# Tuning a nanobody against a ribonuclease P protein

The target is the protein component of ribonuclease P from *Francisella tularensis*, part of the enzyme that trims precursor tRNAs.

Target sequence, possibly a single domain: NILDKSEIQQAFDSVENKLRTLHFTFLLAKRNIKDPGLCVILTKKYIKKATKRNLCRRIIKESFLLHKDLLDHKSLIVLSKKT

The binder is a 124-residue nanobody that starts as: QVQLQESGGGLVQAGGSLRLSCAASGRAISDFTVGWFRQAPGKEREFVAAVTSSGGTTYYADSVKGRFTISRDNAKNTVFLQMNSLKPEDTAVYYCAGDEDDILSRSAGYYDYWGKGTQVTVSS

Here is the predicted structure of the unmutated complex.
Amino acid sequence: NILDKSEIQQAFDSVENKLRTLHFTFLLAKRNIKDPGLCVILTKKYIKKATKRNLCRRIIKESFLLHKDLLDHKSLIVLSKKT
Amino acid sequence: QVQLQESGGGLVQAGGSLRLSCAASGRAISDFTVGWFRQAPGKEREFVAAVTSSGGTTYYADSVKGRFTISRDNAKNTVFLQMNSLKPEDTAVYYCAGDEDDILSRSAGYYDYWGKGTQVTVSS
């Protein structure tokens, strides 16, 4: 489930785990309902081409949906990263 | 390697003021969103105040709003927490924390970089 604006700030305020890779930061946050949430924030500053940003969003969403049952009561936030 | 260091703690009487400093080495403090947290003995660490890396957004815990001011001085490579009208319940170890994203968070788990803390003691 895609997080709305109020859910996004709530997720940032409840981060439990953080994983940094070369291009992305992944945040795992507590969520009070079983159905997991997803937020993908990819900026033009770090990923300049819109087609590339859209490809990344699609891959992330597909992986999230495939593995939803590992994420009960969690929100996943994916941020593009300054390298 | 990023290193954060707090300073400015000490003993002060109720009603008094202190200014805490958070300095960064290894990188410019302007690269970081900075948060201040505090922890009293036997209590959980709690959010105090934060300022985004861009400086455009500040946020304060309700318990300190109107009394504390967070500010950034990038020329001095420092973030300050001005604490006025101090109360005994403000007694705690104060920690500065930093994160590379321009996103404010009240969660300690969001921040990657932490100082070792500075003791603030407010006597009645």

Numbering is sequential along each chain, with no antibody scheme. The target's site spans a helix bearing Gln9, Phe12 and Asp13, a loop with Val15, and strands carrying Lys18, Arg20, Leu27 and Leu79. The starting nanobody meets it through its third binding loop, CDR3.

Nothing here is measured in a lab: every structure and outcome is a computer prediction. Each mutant builds on the best design so far, the current lead, and is compared with it. Changes always refer to the nanobody.

## 1. G109A

G109A is predicted to stabilize the complex. Gly109 in CDR3 only grazes the target's Val15, whereas alanine rests against both Val15 and Glu16. Its methyl group probably fills a small gap and may also steady the loop. This mutant becomes the current lead.

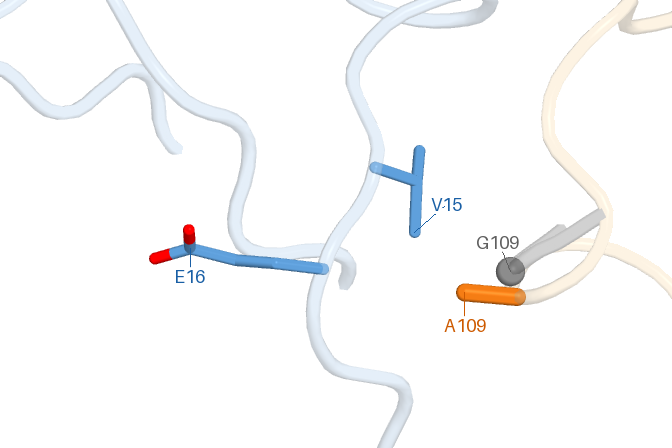
G109A beside the target's Val15 and Glu16, with the old side chain in gray, the new in orange and target residues in blue. Each close-up shows one of several predicted models, with close polar atoms joined by dashes; the description keeps to bonds found in a majority of the models.

## 2. S107M, A109E and Y110Q

Together, S107M, A109E and Y110Q are strongly disfavored by the calculation. In the lead, CDR3's Ser107 hydrogen-bonds to the backbone of the target's Val15, Ala109 touches Val15 and Glu16, and Tyr110 lies against Phe12 and Leu27. The mutant has no reliable placement on the target, and the blame cannot be divided.

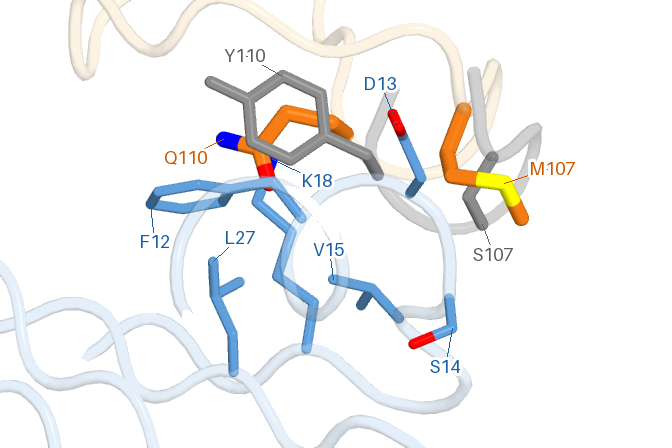
S107M and Y110Q near the target's Phe12, Val15 and Leu27.

## 3. E100Q, D101F and Y110I

The CDR3 trio E100Q, D101F and Y110I comes out far behind in the prediction. Gln100 cannot keep glutamate's salt bridge to the target's Arg20, and Phe101 finds no lasting contact. Ile110 touches Val15 instead of Phe12 and Leu27, and drops its backbone hydrogen bond to Lys18. The binder's Asp99 also loses its bridge to Lys18, so both charge pairing and hydrophobic contact suffer.

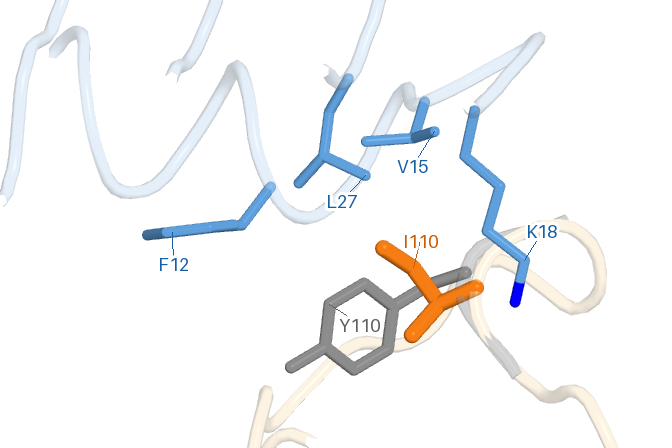
Y110I among the target's Phe12, Val15, Lys18 and Leu27.

## 4. D112Y

D112Y is predicted to diminish binding. Asp112 in CDR3 forms salt bridges with the target's Lys18 and Arg20, while neutral tyrosine merely leans on Arg20. The binder's Tyr110 also slips off Phe12. New polar contacts from binder residues Tyr59 and Asp101 do not compensate, suggesting that the negative charge belongs here.

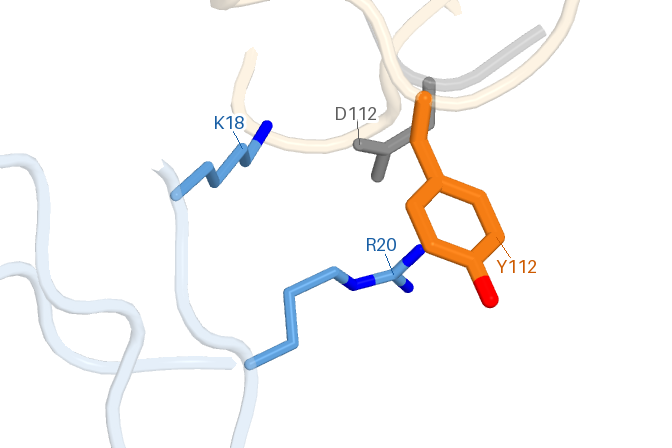
D112Y facing the target's Lys18 and Arg20.

## 5. G55R and D101H

Pairing G55R with D101H is favored by the calculation. Position 55 in CDR2 has no stable target contact before or after. In CDR3, Asp101 only brushes the target's Arg20 and Leu79, but histidine settles against Leu79 and Lys81. The ring's extra surface plausibly outweighs the bridge that the binder's Asp99 loses to Arg20, though neither change is tested alone. Both join the current lead.

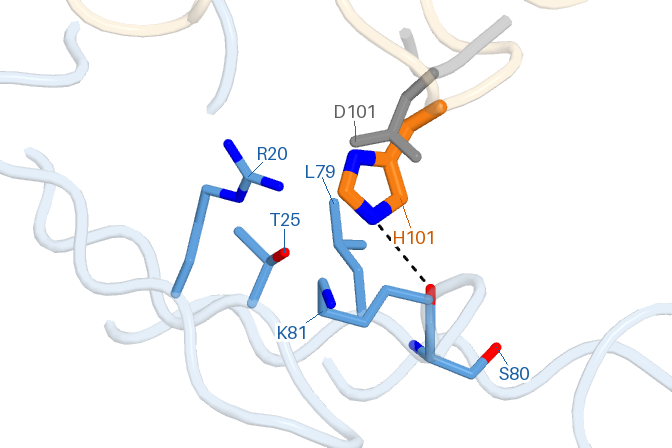
D101H near the target's Arg20, Leu79 and Lys81.

## 6. I103V, S105T and Y111I

I103V, S105T and Y111I are predicted to destabilize the complex severely. In the lead's CDR3, Ile103 contacts the target's Phe12 and Leu79, Ser105 hydrogen-bonds to the Phe12 backbone, and Tyr111 has no regular partner. The first two changes each remove or add just one carbon, yet the mutant cannot be docked with confidence.

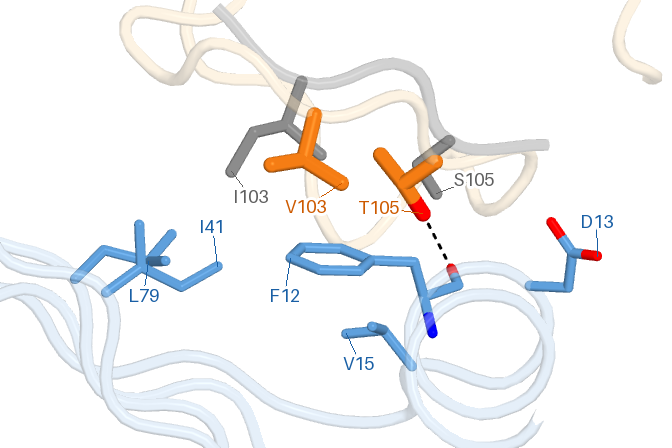
I103V and S105T around the target's Phe12 and Leu79.

## 7. S105A and D112N

With S105A and D112N, the design comes out behind in the prediction. Ala105 touches the target's Phe12 but lacks the hydroxyl to bond to its backbone, a role the binder's Ser107 picks up. Asn112 resembles aspartate without the charge and makes neither salt bridge, while the binder's Asp99 loses its bridge to Lys18. Lost charge pairing is a likely contributor.

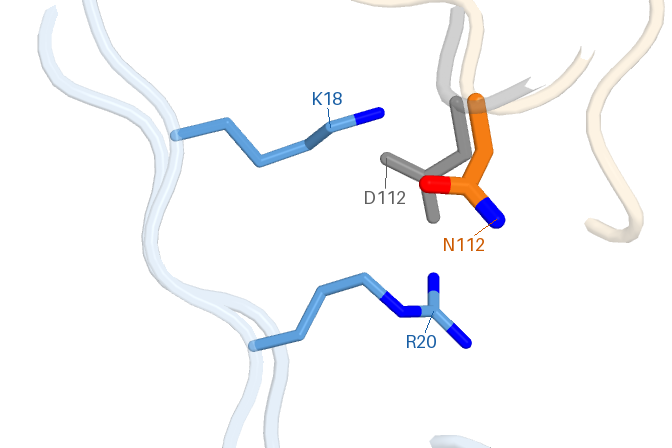
D112N beside the target's Lys18 and Arg20.

## 8. S53W

S53W leaves predicted binding essentially unchanged. Ser53 in CDR2 has no sustained contact with the target, and even bulky tryptophan only skims Lys45. The position seems too peripheral for size alone to help, and the current lead stays.

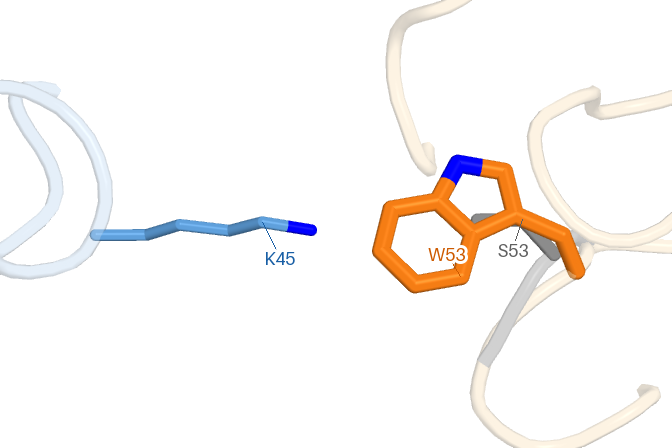
S53W near the target's Lys45.

## 9. S107T and Y113V

The calculation heavily disfavors S107T with Y113V. Thr107 still touches the target's Asp13 but loses serine's contact and backbone hydrogen bond with Val15. Val113, also in CDR3, gives up tyrosine's faint contact with Arg20. Threonine retains a hydroxyl, so its extra methyl may spoil a close fit, although Y113V could share the blame.

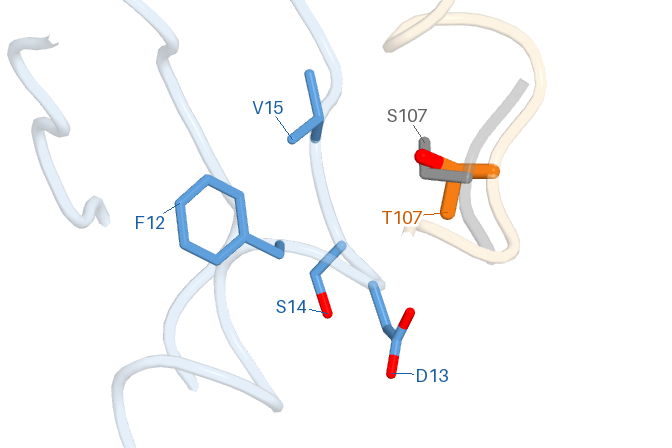
S107T next to the target's Asp13 and Val15.

## 10. I103L and S105D

Combining I103L with S105D is predicted to diminish binding sharply, and no dependable bound arrangement emerges. Leucine reshapes the side chain that meets the target's Phe12 and Leu79. Aspartate cannot donate serine's hydrogen bond to the Phe12 backbone and brings negative charge near the target's Asp13. Either could be responsible.

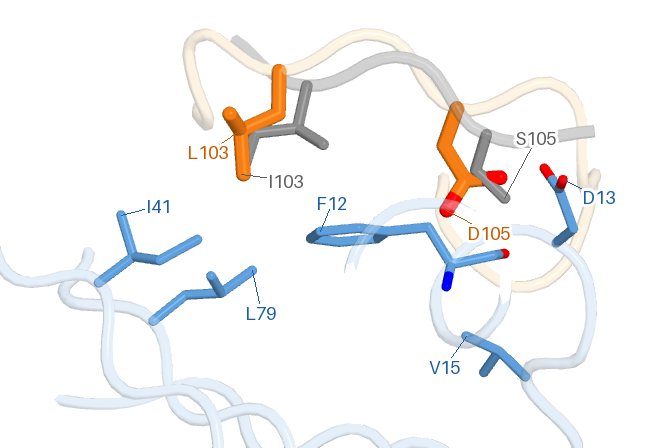
I103L and S105D by the target's Phe12, Asp13 and Leu79.

## 11. F32Y, S53W and L104P

F32Y, S53W and L104P together come out ahead in the prediction. Position 32 in CDR1 remains without steady contact, and Trp53 again skims the target's Lys45. Pro104 keeps leucine's backbone hydrogen bond to Gln9 and may stiffen CDR3.

Elsewhere in the binder, Ile103 leaves Leu79, while CDR2's Tyr59 now lies against Gln9 and Asp13 and hydrogen-bonds to Asp13. The gain may therefore be indirect, and no single change can claim it. All three enter the current lead.

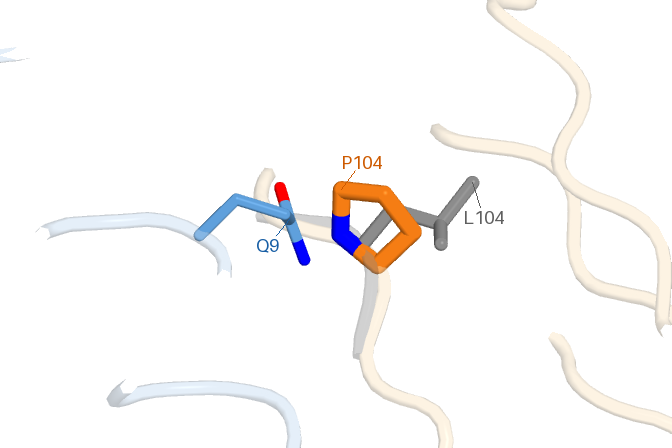
L104P beside the target's Gln9.

## 12. R55K and D112S

R55K plus D112S is predicted to destabilize the complex. Position 55 still has no persistent target contact. Ser112 offers a hydrogen bond to the target's Lys18 in place of salt bridges to Lys18 and Arg20, and the binder's Tyr59 loses touch with Gln9. As with tyrosine and asparagine, a neutral residue appears to be a poor substitute for Asp112.

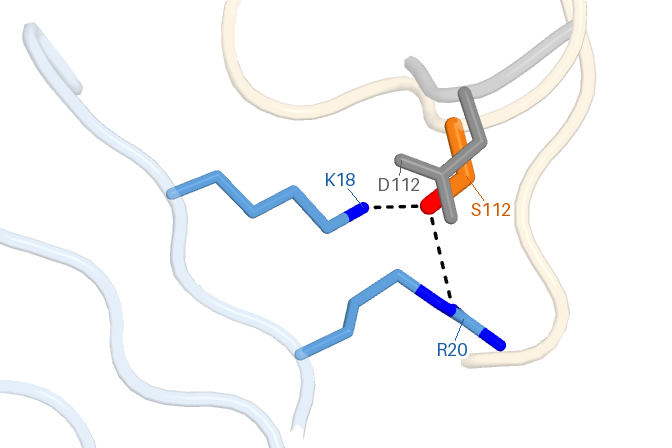
D112S facing the target's Lys18 and Arg20.

## 13. Y110W

Y110W falls far behind in the prediction. Tryptophan keeps tyrosine's contacts with the target's Phe12, Leu27 and Lys18, and even reaches Leu79. However, the binder's His101 loses its hydrogen bond to Thr25 and contact with Lys81, and Tyr59 comes away from Gln9. The larger ring may shift the binder, gaining contact locally at its neighbors' expense.

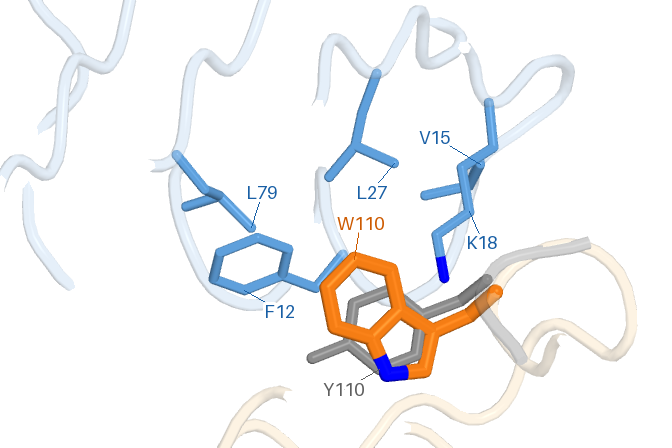
Y110W among the target's Phe12, Leu27 and Leu79.

## 14. I103F and Y110D

I103F with Y110D is strongly disfavored by the calculation, which finds no convincing way to seat the mutant. Both original side chains rest on the target's Phe12. Enlarging one may crowd the patch, while making the other an aspartate would put charge against a hydrophobic surface.

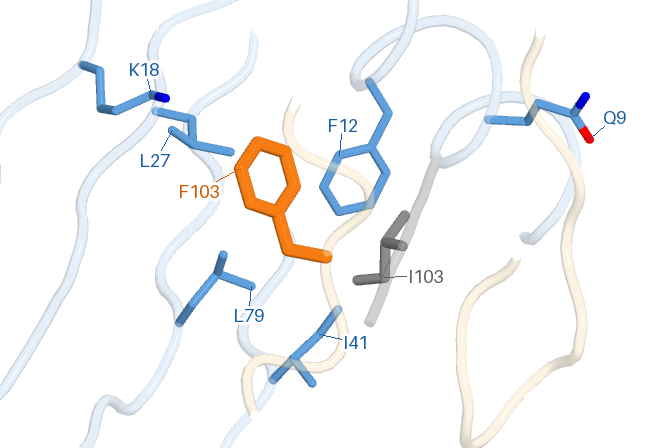
I103F and Y110D's partner residues on the target, including Phe12 and Leu27, with I103F drawn.

## 15. R106Y

The prediction puts R106Y behind the current lead. Tyrosine preserves this CDR3 position's backbone hydrogen bond and close contact with the target's Asp13, but cannot form arginine's salt bridge. With the rest retained, the missing positive charge is the likely cause.

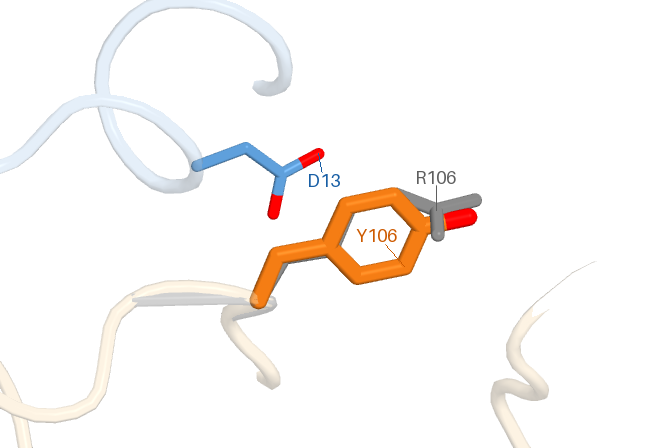
R106Y beside the target's Asp13.

## 16. Y59R

Y59R is predicted to diminish binding. Arginine forms a salt bridge to the target's Asp13 but gives up tyrosine's snug fit against Gln9 and Asp13. Meanwhile, the binder's Arg106 loses its own bridge to Asp13, and Pro104 its bond to Gln9. The arginines seem to compete for the same acid.

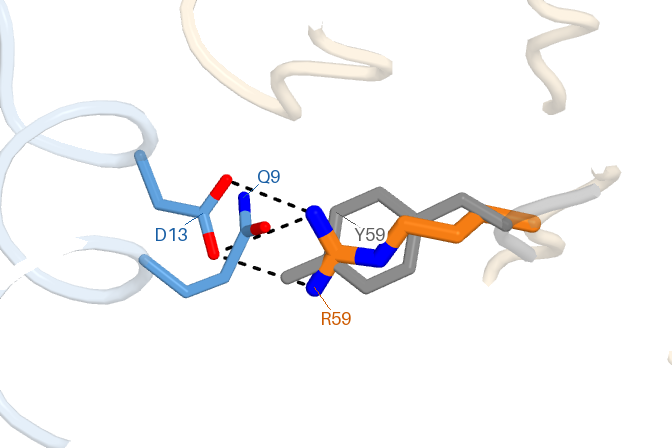
Y59R near the target's Gln9 and Asp13.

## 17. S105Y and S107L

S105Y and S107L are predicted to destabilize the complex drastically, leaving no trustworthy docked structure. The serines they replace hydrogen-bond to the target's backbone at Phe12 and Val15. Such close approaches probably leave little room for bulky side chains.

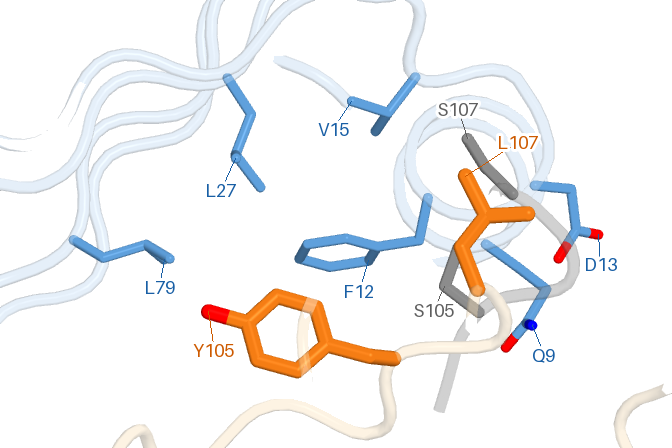
S105Y and S107L around the target's Phe12, Asp13 and Val15.

## 18. P104I, S105D and S107D

The mutant carrying P104I, S105D and S107D lands far behind in the prediction, with its position on the target unresolved. Isoleucine removes the proline ring beside the target's Gln9. The aspartates replace hydrogen-bond donors with negative charges near the target's Asp13 and Glu16, which may repel them.

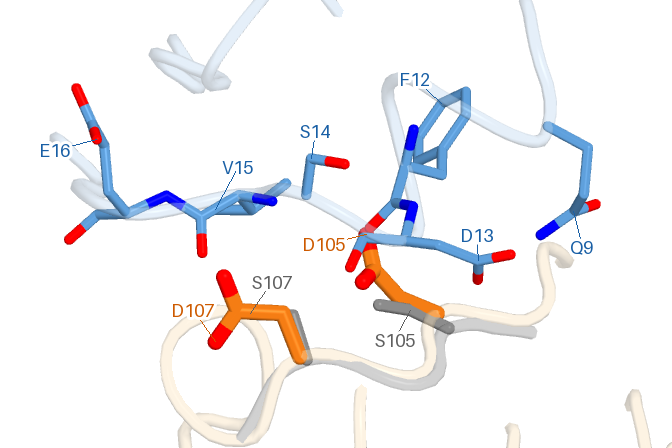
S105D and S107D laid onto the earlier design's pose, near the target's Phe12, Asp13, Val15 and Glu16.

## The resulting design

The best design overall is mutant 11, carrying F32Y, S53W, G55R, D101H, L104P and G109A. It is predicted to bind far better than the start, with a confidently modelled interface.

Its sequence is: QVQLQESGGGLVQAGGSLRLSCAASGRAISDYTVGWFRQAPGKEREFVAAVTWSRGTTYYADSVKGRFTISRDNAKNTVFLQMNSLKPEDTAVYYCAGDEHDIPSRSAAYYDYWGKGTQVTVSS

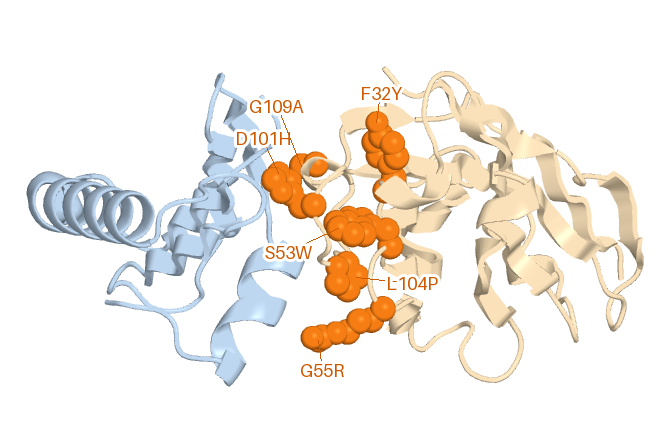
The final complex, with the target in pale blue, the binder in pale orange and side chains that differ from the start as orange spheres.

## What this target wants

The predictions favor a closely fitted CDR3, with the binder's Ile103 and Tyr110 covering the hydrophobic patch at the target's Phe12 and Leu27. They favor small hydrogen-bond donors, Ser105 and Ser107, against the target's backbone, and Ala109 over glycine beside Val15. The evidence for Ile103 and the serines comes only from combined changes.

Charges are best matched: the binder's Asp99, Glu100 and Asp112 face the target's Lys18 and Arg20, while Arg106 pairs with Asp13. At the edges, the binder's His101 meets Thr25, Leu79 and Lys81, and Tyr59 and Pro104 meet Gln9.

The calculations argue against neutralizing Asp112 or Arg106, enlarging Tyr110, putting bulk or acid in place of the serines, and sending a second arginine toward the target's Asp13.